# Fitting a minibinder to bacterial IF-1

How does a protein grip a surface where charges crowd the greasy spots? This site on bacterial translation initiation factor IF-1 mixes arginines and aspartates with small nonpolar patches and a tyrosine-bearing loop. A binder has to cover the patches without stranding the charges.

Target: MNAEARRVTRATGQIVAPLPNALYRVALDDGHEIVAHVSADVRMQSIRLLPGARVRVDLSPYDLTRGRIVGLRSAQER

Starting 91-residue minibinder: SPTVELLIFLLSGFFSPEEIKEILEHLSEEERRRIIESEDDFFLIMTLLERIGKPPEERIEIVKKFASMDGEEIEKLREELEKELEERRRQ

The two are predicted to dock like this:
């Protein structure tokens, strides 16, 4: 089964700053900045997302500048 | 309620507080939970609608419909919206 453009693209990066409306600016490891919101799972875990925190992000296939923070980065998921 | 708080948080990335209030007022507790449980699909649909350029009122109506859709209906909706996006890119 091919990975389709309709699936999210996984990326990692660092929190740059919070934005209005519960969004965050994230600098991806490839150097691009995106806007992301926090997934429901992350929100339920009450994880603090301070500038510099390393995060895993799902990027929308329809807008690669928009993502969803799905967790803190772990070595296994680099 | 924990469900309402979580849904407000999820919706805040896509809607204003007034729009969120309208959405919540028209959804049952089961429908609210349905959106949270289908968060992956919700994220995809919302970013797709924004990329197409749907106005907020239309996006709100689609959220209301999404809340009662099963997986097959959601996939059909996504496919229809993808066709619309592709048509706009070619124009």
């Amino acid at each position: 089964m091919n990975a389709e453009a309709r699936r999210v693209t996984r990326a990692t990066g660092q929190i740059v700053a919070p934005l209005p409306n519960a969004l965050y600016r994230v600098a991806l490891d490839d150097g691009h900045e995106i806007v992301a919101h926090v997934s429901a799972d992350v929100r339920m875990q009450s994880i603090r997302l301070l500038p510099g925190a390393r995060v895993r992000v799902d990027l929308s296939p329809y807008d690669l500048t928009r993502g969803r923070i799905v967790g803190l980065r772990s070595a296994q998921e680099r | 309620s924990p469900t309402v708080e979580l849904l407000i948080f999820l919706l805040s990335g896509f809607f204003s507080p007034e729009e969120i209030k309208e959405i919540l007022e028209h959804l049952s507790e089961e429908e609210r939970r349905r959106i949270i449980e289908s968060e992956d699909d919700f994220f995809l649909i919302m970013t797709l609608l924004e990329r197409i350029g749907k106005p907020p009122e239309e996006r709100i109506e689609i959220v209301k419909k999404f809340a009662s859709m099963d997986g097959e209906e959601i996939e059909k909706l996504r496919e229809e919206l993808e066709k619309e996006l592709e048509e706009r890119r070619r124009q």

Every structure and effect here is computed, with nothing measured.

The binder's first helix meets target Ala40, Arg43 and Met44. Its third crosses the strands carrying target His37 and Arg68, and its fifth reaches target Arg6 and Tyr62. Mutated positions always belong to the binder, and each design builds on the running best.

## Phe14His, Leu48Ala

Is histidine in place of Phe14, with alanine in place of Leu48, predicted to weaken binding?

Result: No, predicted binding is stronger, and this becomes the running best. Loop residue His14 only grazes target His37 and Arg66, where phenylalanine rested. Ala48, in the third helix, still touches target Tyr62, which gains binder Leu85 as a neighbour. Less bulk may let the helices settle, though neither mutation is tested alone.

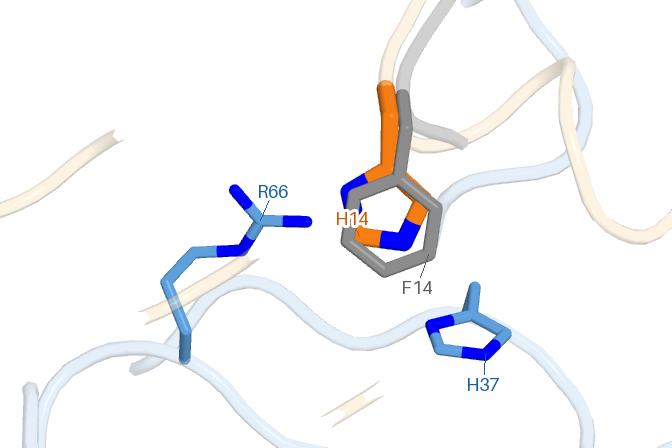
Phe14His beside target His37 and Arg66, with the old side chain gray, the new one orange and target residues blue. Throughout, dashed lines are the polar contacts of just the one model drawn; the discussion ignores those that don't recur across predictions.

## Phe43Tyr, Arg51Gly, Leu85Asn

With tyrosine in place of Phe43, glycine in place of Arg51 and asparagine in place of Leu85, is modelled binding tighter or looser?

Result: Much looser in the model. Tyr43 keeps the ring's contacts and adds hydrogen bonds to the backbone of target Asp58, Ser60 and Arg66, but Gly51 loses target Asp63. Burying a hydroxyl costs water contacts, and glycine may loosen the third helix.

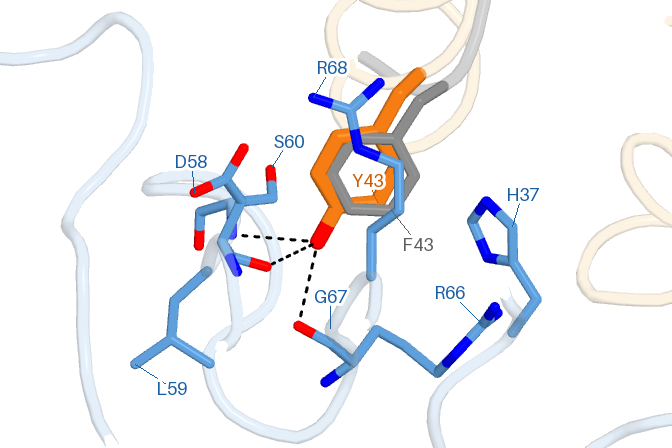
Phe43Tyr among target His37, Ser60, Arg66 and Arg68.

## Leu6Asp, Leu44Arg

If the binder carried aspartate in place of Leu6 and arginine in place of Leu44, would predicted binding strengthen?

Result: No, it is predicted to weaken sharply, with no reliable placement. Leu6 covered target Ala40, Arg43 and Met44, and Leu44 lay against target Pro61 and Tyr62. Charges probably suit these largely nonpolar contacts poorly.

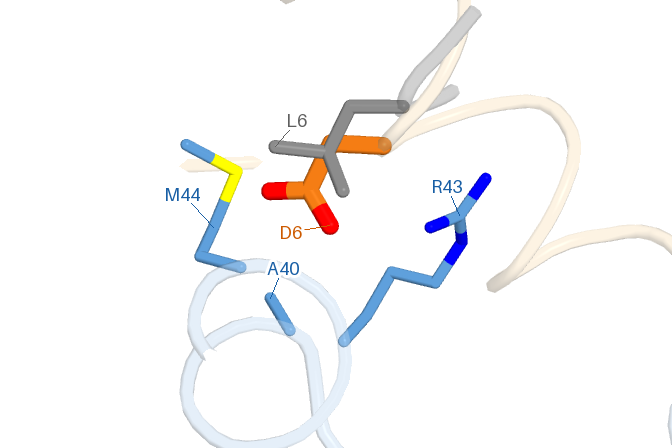
Leu6Asp, overlaid on the earlier pose, near target Ala40, Arg43 and Met44.

## Arg78Ala, Leu85Phe

Do alanine in place of Arg78 and phenylalanine in place of Leu85 make the modelled binder less sticky?

Result: Yes, less sticky in the model. Ala78 removes a like-charge pairing with target Arg6, but also hydrogen bonds to that residue's backbone and to target Tyr62. Phe85 stays on the tyrosine, while binder Glu82 loses its hydrogen bond there. The lost bonds may outweigh the relief.

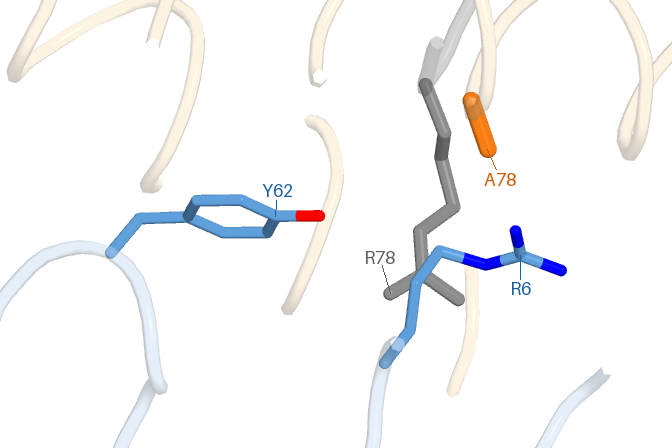
Arg78Ala beside target Arg6 and Tyr62.

## Leu10Thr, Glu39Arg, Arg78His

Should we expect poorer binding with threonine in place of Leu10, arginine in place of Glu39 and histidine in place of Arg78?

Result: No, predicted binding is stronger, and all three carry forward. His78 rests against target Arg6 and Tyr62 and hydrogen-bonds to both, without arginine's positive charge. Position 39, in the third helix, swaps its salt bridge from target Arg68 to Asp41. Thr10 withdraws from target Ala40, which binder Phe9 now covers. Any of these could contribute.

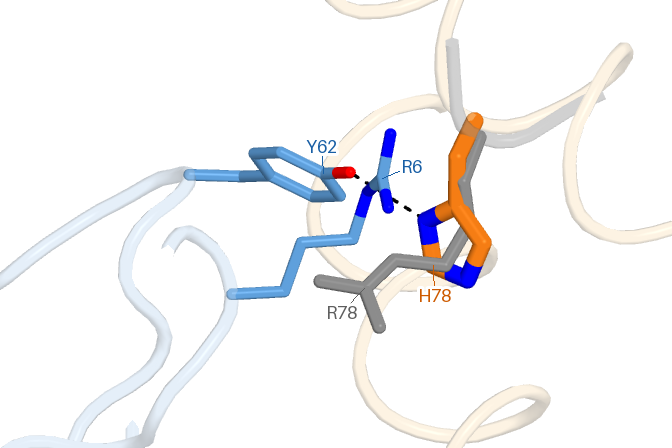
Arg78His beside target Arg6 and Tyr62.

## Phe43His, Ala48Phe, Glu82Arg

Is predicted binding tighter or looser with histidine in place of Phe43, phenylalanine in place of Ala48 and arginine in place of Glu82?

Result: Far looser by prediction, and the binding position is uncertain. Phe43 lay against target His37, Ser60, Gly67 and Arg68, where histidine offers less nonpolar surface. Phe48 might crowd target Tyr62, and Arg82 removes a salt bridge partner for target Arg6.

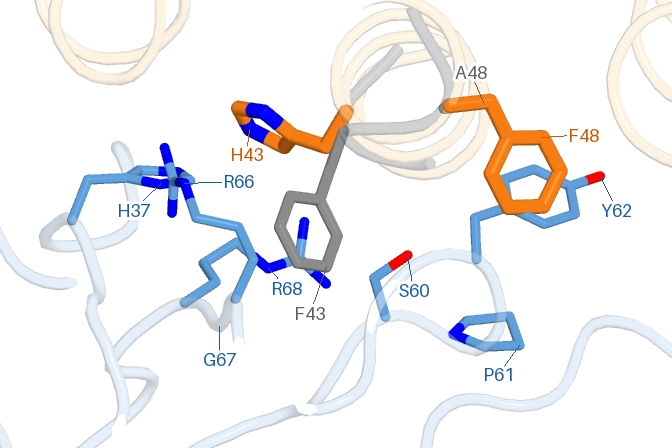
Phe43His and Ala48Phe, overlaid on the earlier pose, near target His37, Tyr62 and Arg68.

## Phe43Glu, Glu75Ala, Glu79Arg

Would glutamate in place of Phe43, alanine in place of Glu75 and arginine in place of Glu79 strengthen computed binding?

Result: No, computed binding weakens greatly, leaving no dependable complex. Nearby target arginines apparently do not make an acid a substitute for the ring. The fifth helix also loses two acids near target Arg6, including Glu75's salt bridge.

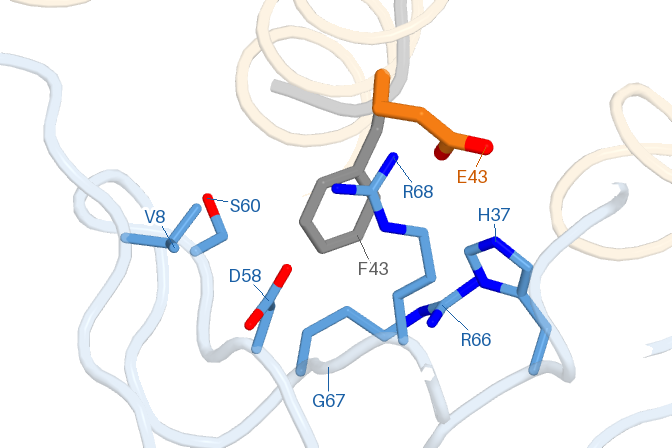
Phe43Glu, overlaid on the earlier pose, near target His37, Asp58, Arg66 and Arg68.

## Phe43Ile, Ala48Val, Glu79Asn

Does predicted stickiness fall with isoleucine in place of Phe43, valine in place of Ala48 and asparagine in place of Glu79?

Result: Yes, the prediction falls steeply, and the docking is unresolved. Isoleucine is greasy but lacks a flat face to lay over target Gly67. Both branched replacements may also strain the third helix. Glu79 had only brushed the target.

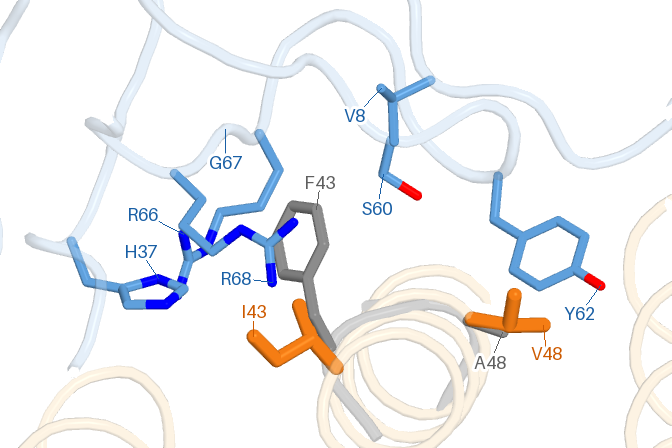
Phe43Ile and Ala48Val, overlaid on the earlier pose, near target His37, Tyr62 and Gly67.

## Leu6Val, Leu44Lys

Is binding predicted to be poorer with valine in place of Leu6 and lysine in place of Leu44?

Result: Yes, far poorer in the prediction, with no trustworthy placement. Valine may fall short of target Ala40 and Met44. Lysine, like arginine earlier, would put a charge where leucine covered target Ser60, Pro61 and Tyr62.

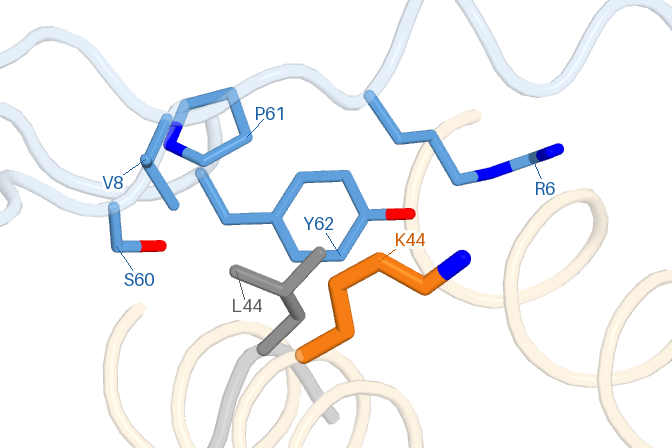
Leu44Lys, overlaid on the earlier pose, near target Arg6, Pro61 and Tyr62.

## Leu6Phe, Arg51Gln

Do phenylalanine in place of Leu6 and glutamine in place of Arg51 tighten or loosen modelled binding?

Result: Neither; modelled binding is comparable, so the running best stands. Phe6 keeps target Ala40 and Met44 and adds Asp41. Gln51 still touches target Asp63, suggesting that this contact needs no positive charge.

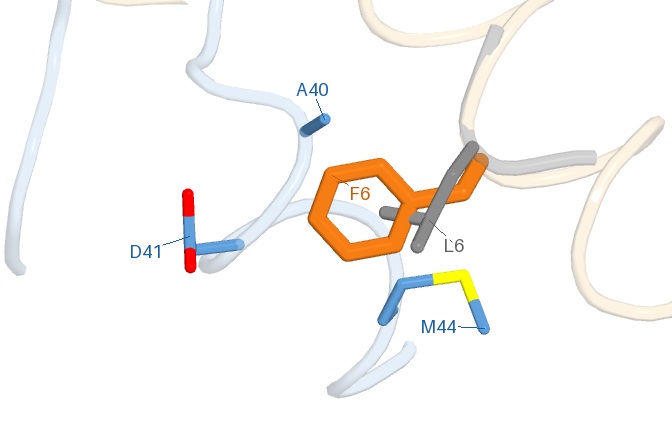
Leu6Phe against target Ala40, Asp41 and Met44.

## Leu6Ala, Phe9Val, Glu82Arg

With alanine in place of Leu6, valine in place of Phe9 and arginine in place of Glu82, would predicted binding get stronger?

Result: No, it is predicted to weaken. Both smaller first-helix residues lose target Met44, probably leaving that patch underfilled. Arg82 gives up the salt bridge to target Arg6 and the hydrogen bond to target Tyr62.

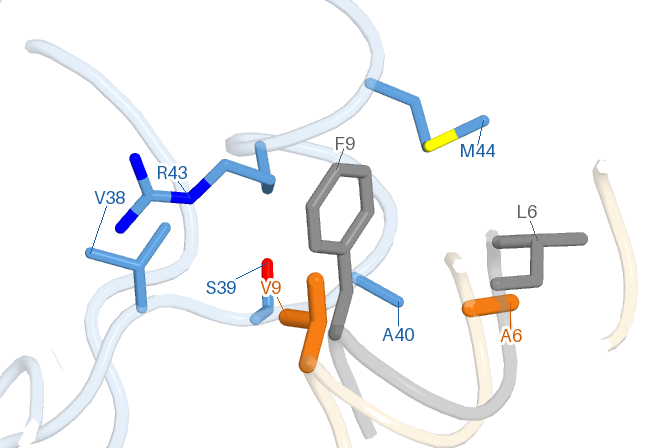
Phe9Val and Leu6Ala near target Ala40, Arg43 and Met44.

## Glu5Arg, His14Gln, His78Phe

Is the modelled binder less sticky with arginine in place of Glu5, glutamine in place of His14 and phenylalanine in place of His78?

Result: Yes, less sticky as modelled. Arg5 gains contact with target Met44, while Gln14 slips back from target His37. Phe78 still touches target Arg6 and Tyr62 but cannot hydrogen-bond to them, hinting that a ring alone is insufficient.

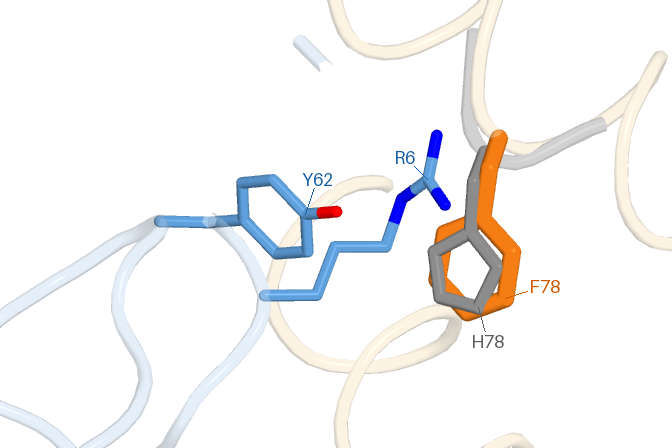
His78Phe beside target Arg6 and Tyr62.

## Leu6Tyr, Leu44Met

Should we expect poorer binding from tyrosine in place of Leu6 and methionine in place of Leu44?

Result: No, predicted binding is comparable, and neither is kept. Tyr6 adds a hydrogen bond to target Asp41. Met44 keeps target Pro61 and Tyr62 and reaches Arg6 and Val8. Both positions seem to accept other sizeable, uncharged side chains.

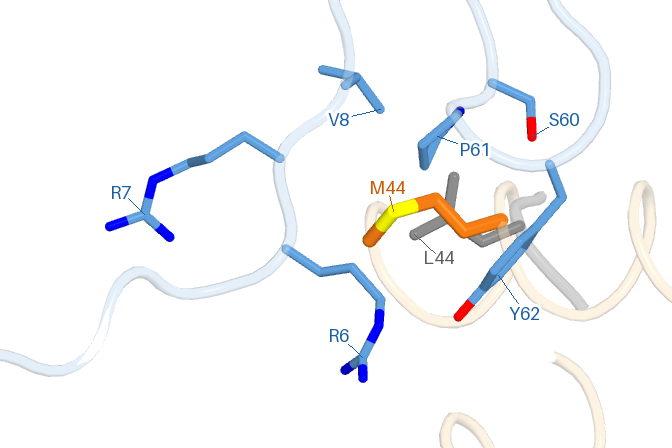
Leu44Met near target Arg6, Val8, Pro61 and Tyr62.

## Phe9Glu, Asp40Trp, Ala48Leu

Is computed binding tighter or looser with glutamate in place of Phe9, tryptophan in place of Asp40 and leucine in place of Ala48?

Result: Much looser as computed, and the binder shifts. Glu9 pairs with target Arg43, but it and binder Leu6 both leave target Ala40 and Met44. Trp40 trades a salt bridge with target Arg68 for broader contact, while Leu48 stays on target Tyr62. Uncovering the helical patch is one plausible cost.

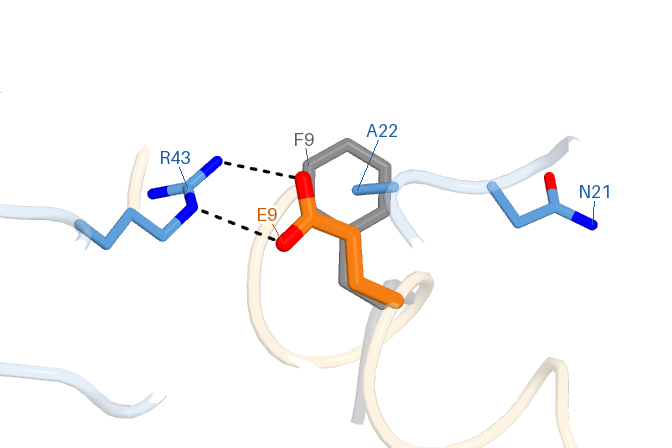
Phe9Glu near target Asn21, Ala22 and Arg43, with the old binder overlaid on the new pose.

## Ile45Thr, Arg51Ser, Glu82Gly

Would threonine in place of Ile45, serine in place of Arg51 and glycine in place of Glu82 strengthen predicted binding?

Result: No, predicted binding drops sharply, and the arrangement is uncertain. Gly82 cannot keep glutamate's bonds to target Arg6 and Tyr62, and serine may not reach target Asp63. Ile45 scarcely met the target, so any effect there may involve the binder's fold.

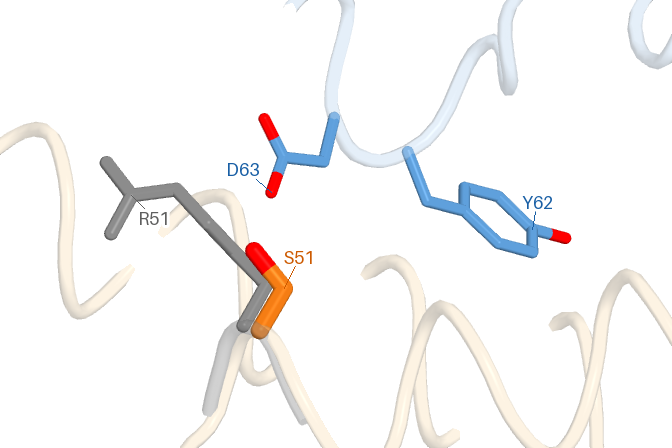
Arg51Ser, overlaid on the earlier pose, near target Tyr62 and Asp63.

## Phe9Glu, His14Tyr, His78Arg

Does modelled stickiness decline with glutamate in place of Phe9, tyrosine in place of His14 and arginine in place of His78?

Result: Yes, greatly in the model. Glu9 again pairs with target Arg43 but loses Met44, while Tyr14 keeps target His37. Arg78 restores a positive charge near target Arg6, which loses its salt bridge to binder Glu75. The new ion pair apparently cannot compensate.

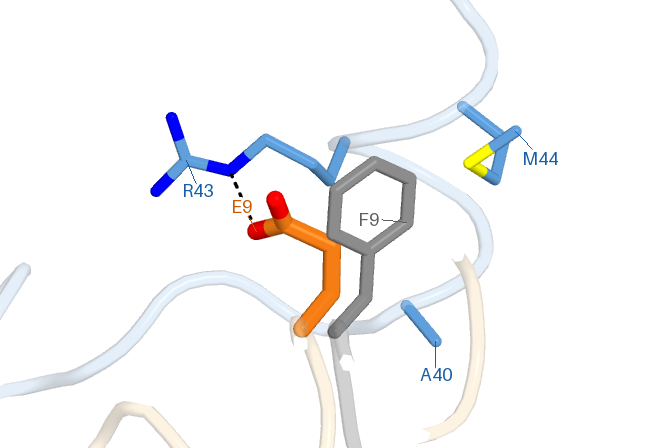
Phe9Glu near target Ala40, Arg43 and Met44.

## Thr47Gln, Arg51Tyr

Are glutamine in place of Thr47 and tyrosine in place of Arg51 predicted to bind more poorly?

Result: Yes, predicted binding is far poorer. Gln47 loses threonine's hydrogen bond to target Ser60 and contact with target Arg66, while Tyr51 stays against target Asp63. Binder Gly13 also loses its backbone bonds to target Asn21 and Arg66, suggesting that the changes disturb the wider fit.

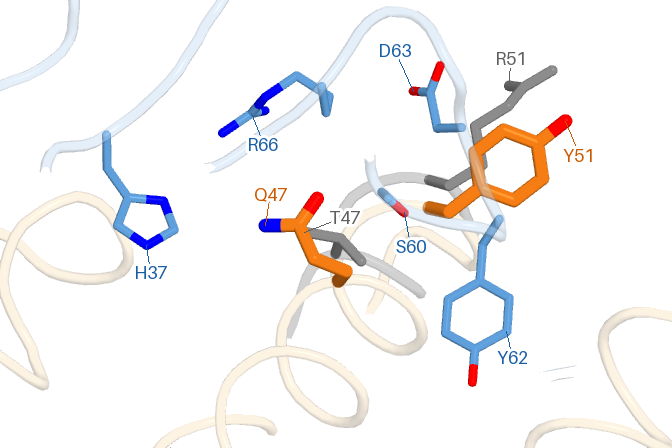
Thr47Gln and Arg51Tyr near target Ser60, Asp63 and Arg66.

## Ser12Ala, Arg39Leu, Asp40Glu

With alanine in place of Ser12, leucine in place of Arg39 and glutamate in place of Asp40, is expected binding tighter or looser?

Result: It is expected to be much looser. Leu39 forfeits the salt bridge to target Asp41. The longer Glu40 still pairs with target Arg68 but approaches target Asp58, probably adding repulsion. Ala12 loses its loop position's faint contacts.

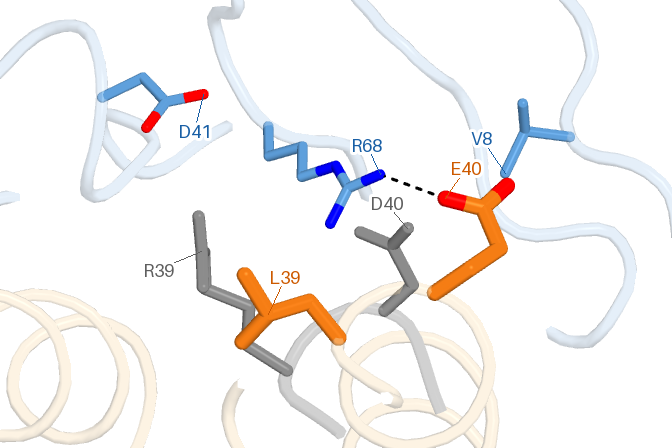
Asp40Glu and Arg39Leu near target Val8, Asp41 and Arg68.

## Arg39Asn, His78Asp, Glu82Thr

If the binder carried asparagine in place of Arg39, aspartate in place of His78 and threonine in place of Glu82, would predicted binding strengthen?

Result: No, it is predicted to weaken greatly. Asn39 swaps the salt bridge with target Asp41 for a hydrogen bond to target Arg68. Asp78 and Thr82 still hydrogen-bond to target Tyr62, but both lose target Arg6, perhaps being too short.

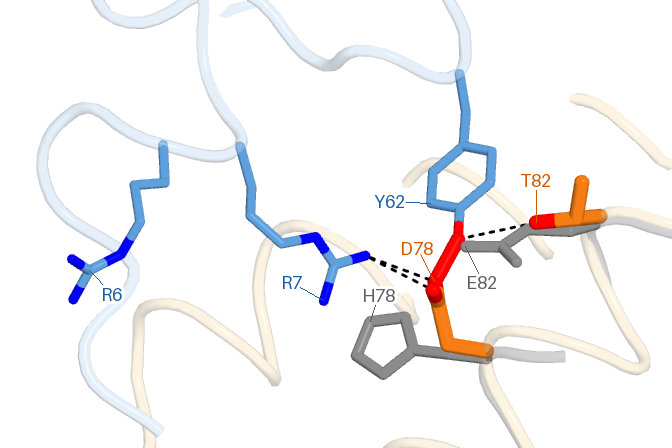
His78Asp and Glu82Thr near target Arg6, Arg7 and Tyr62.

## What IF-1 asks of a binder

The overall best design combines Thr10, His14, Arg39, Ala48 and His78. It is predicted to bind far better than the start, with a confidently modelled interface.

Final sequence: SPTVELLIFTLSGHFSPEEIKEILEHLSEEERRRIIESRDDFFLIMTALERIGKPPEERIEIVKKFASMDGEEIEKLHEELEKELEERRRQ

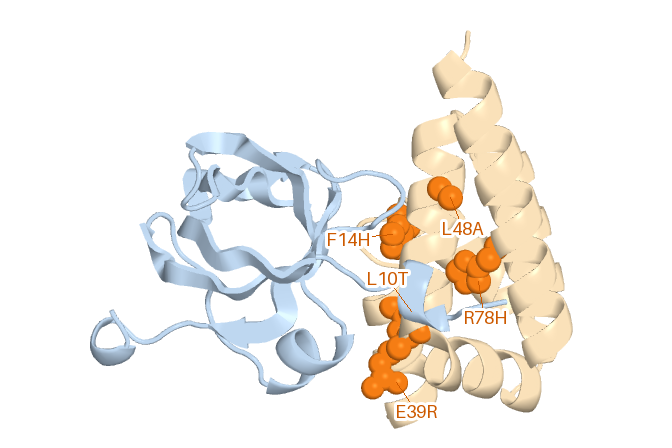
The final complex, with the target pale blue, the binder pale orange and changed side chains as orange spheres.

Mutations always came in groups, so each position's preference is an inference. The predictions favor phenylalanine at binder position 43, over the target's strands; every design replacing it fares far worse. They favor sizeable, uncharged side chains at binder positions 6 and 9 over target Ala40 and Met44, and at 44 against the target's Tyr62 loop, with little alanine at 48.

Around these, the predictions favor precise polar partners: binder Arg39 for target Asp41, Asp40 for target Arg68, and Thr47 for target Ser60. Binder His78 and Glu82 both engage target Arg6 and Tyr62, and Glu75 adds another salt bridge to that arginine.

They argue against charges on the nonpolar patches, trimming the first helix's positions 6 and 9, and stripping the acids from around target Arg6.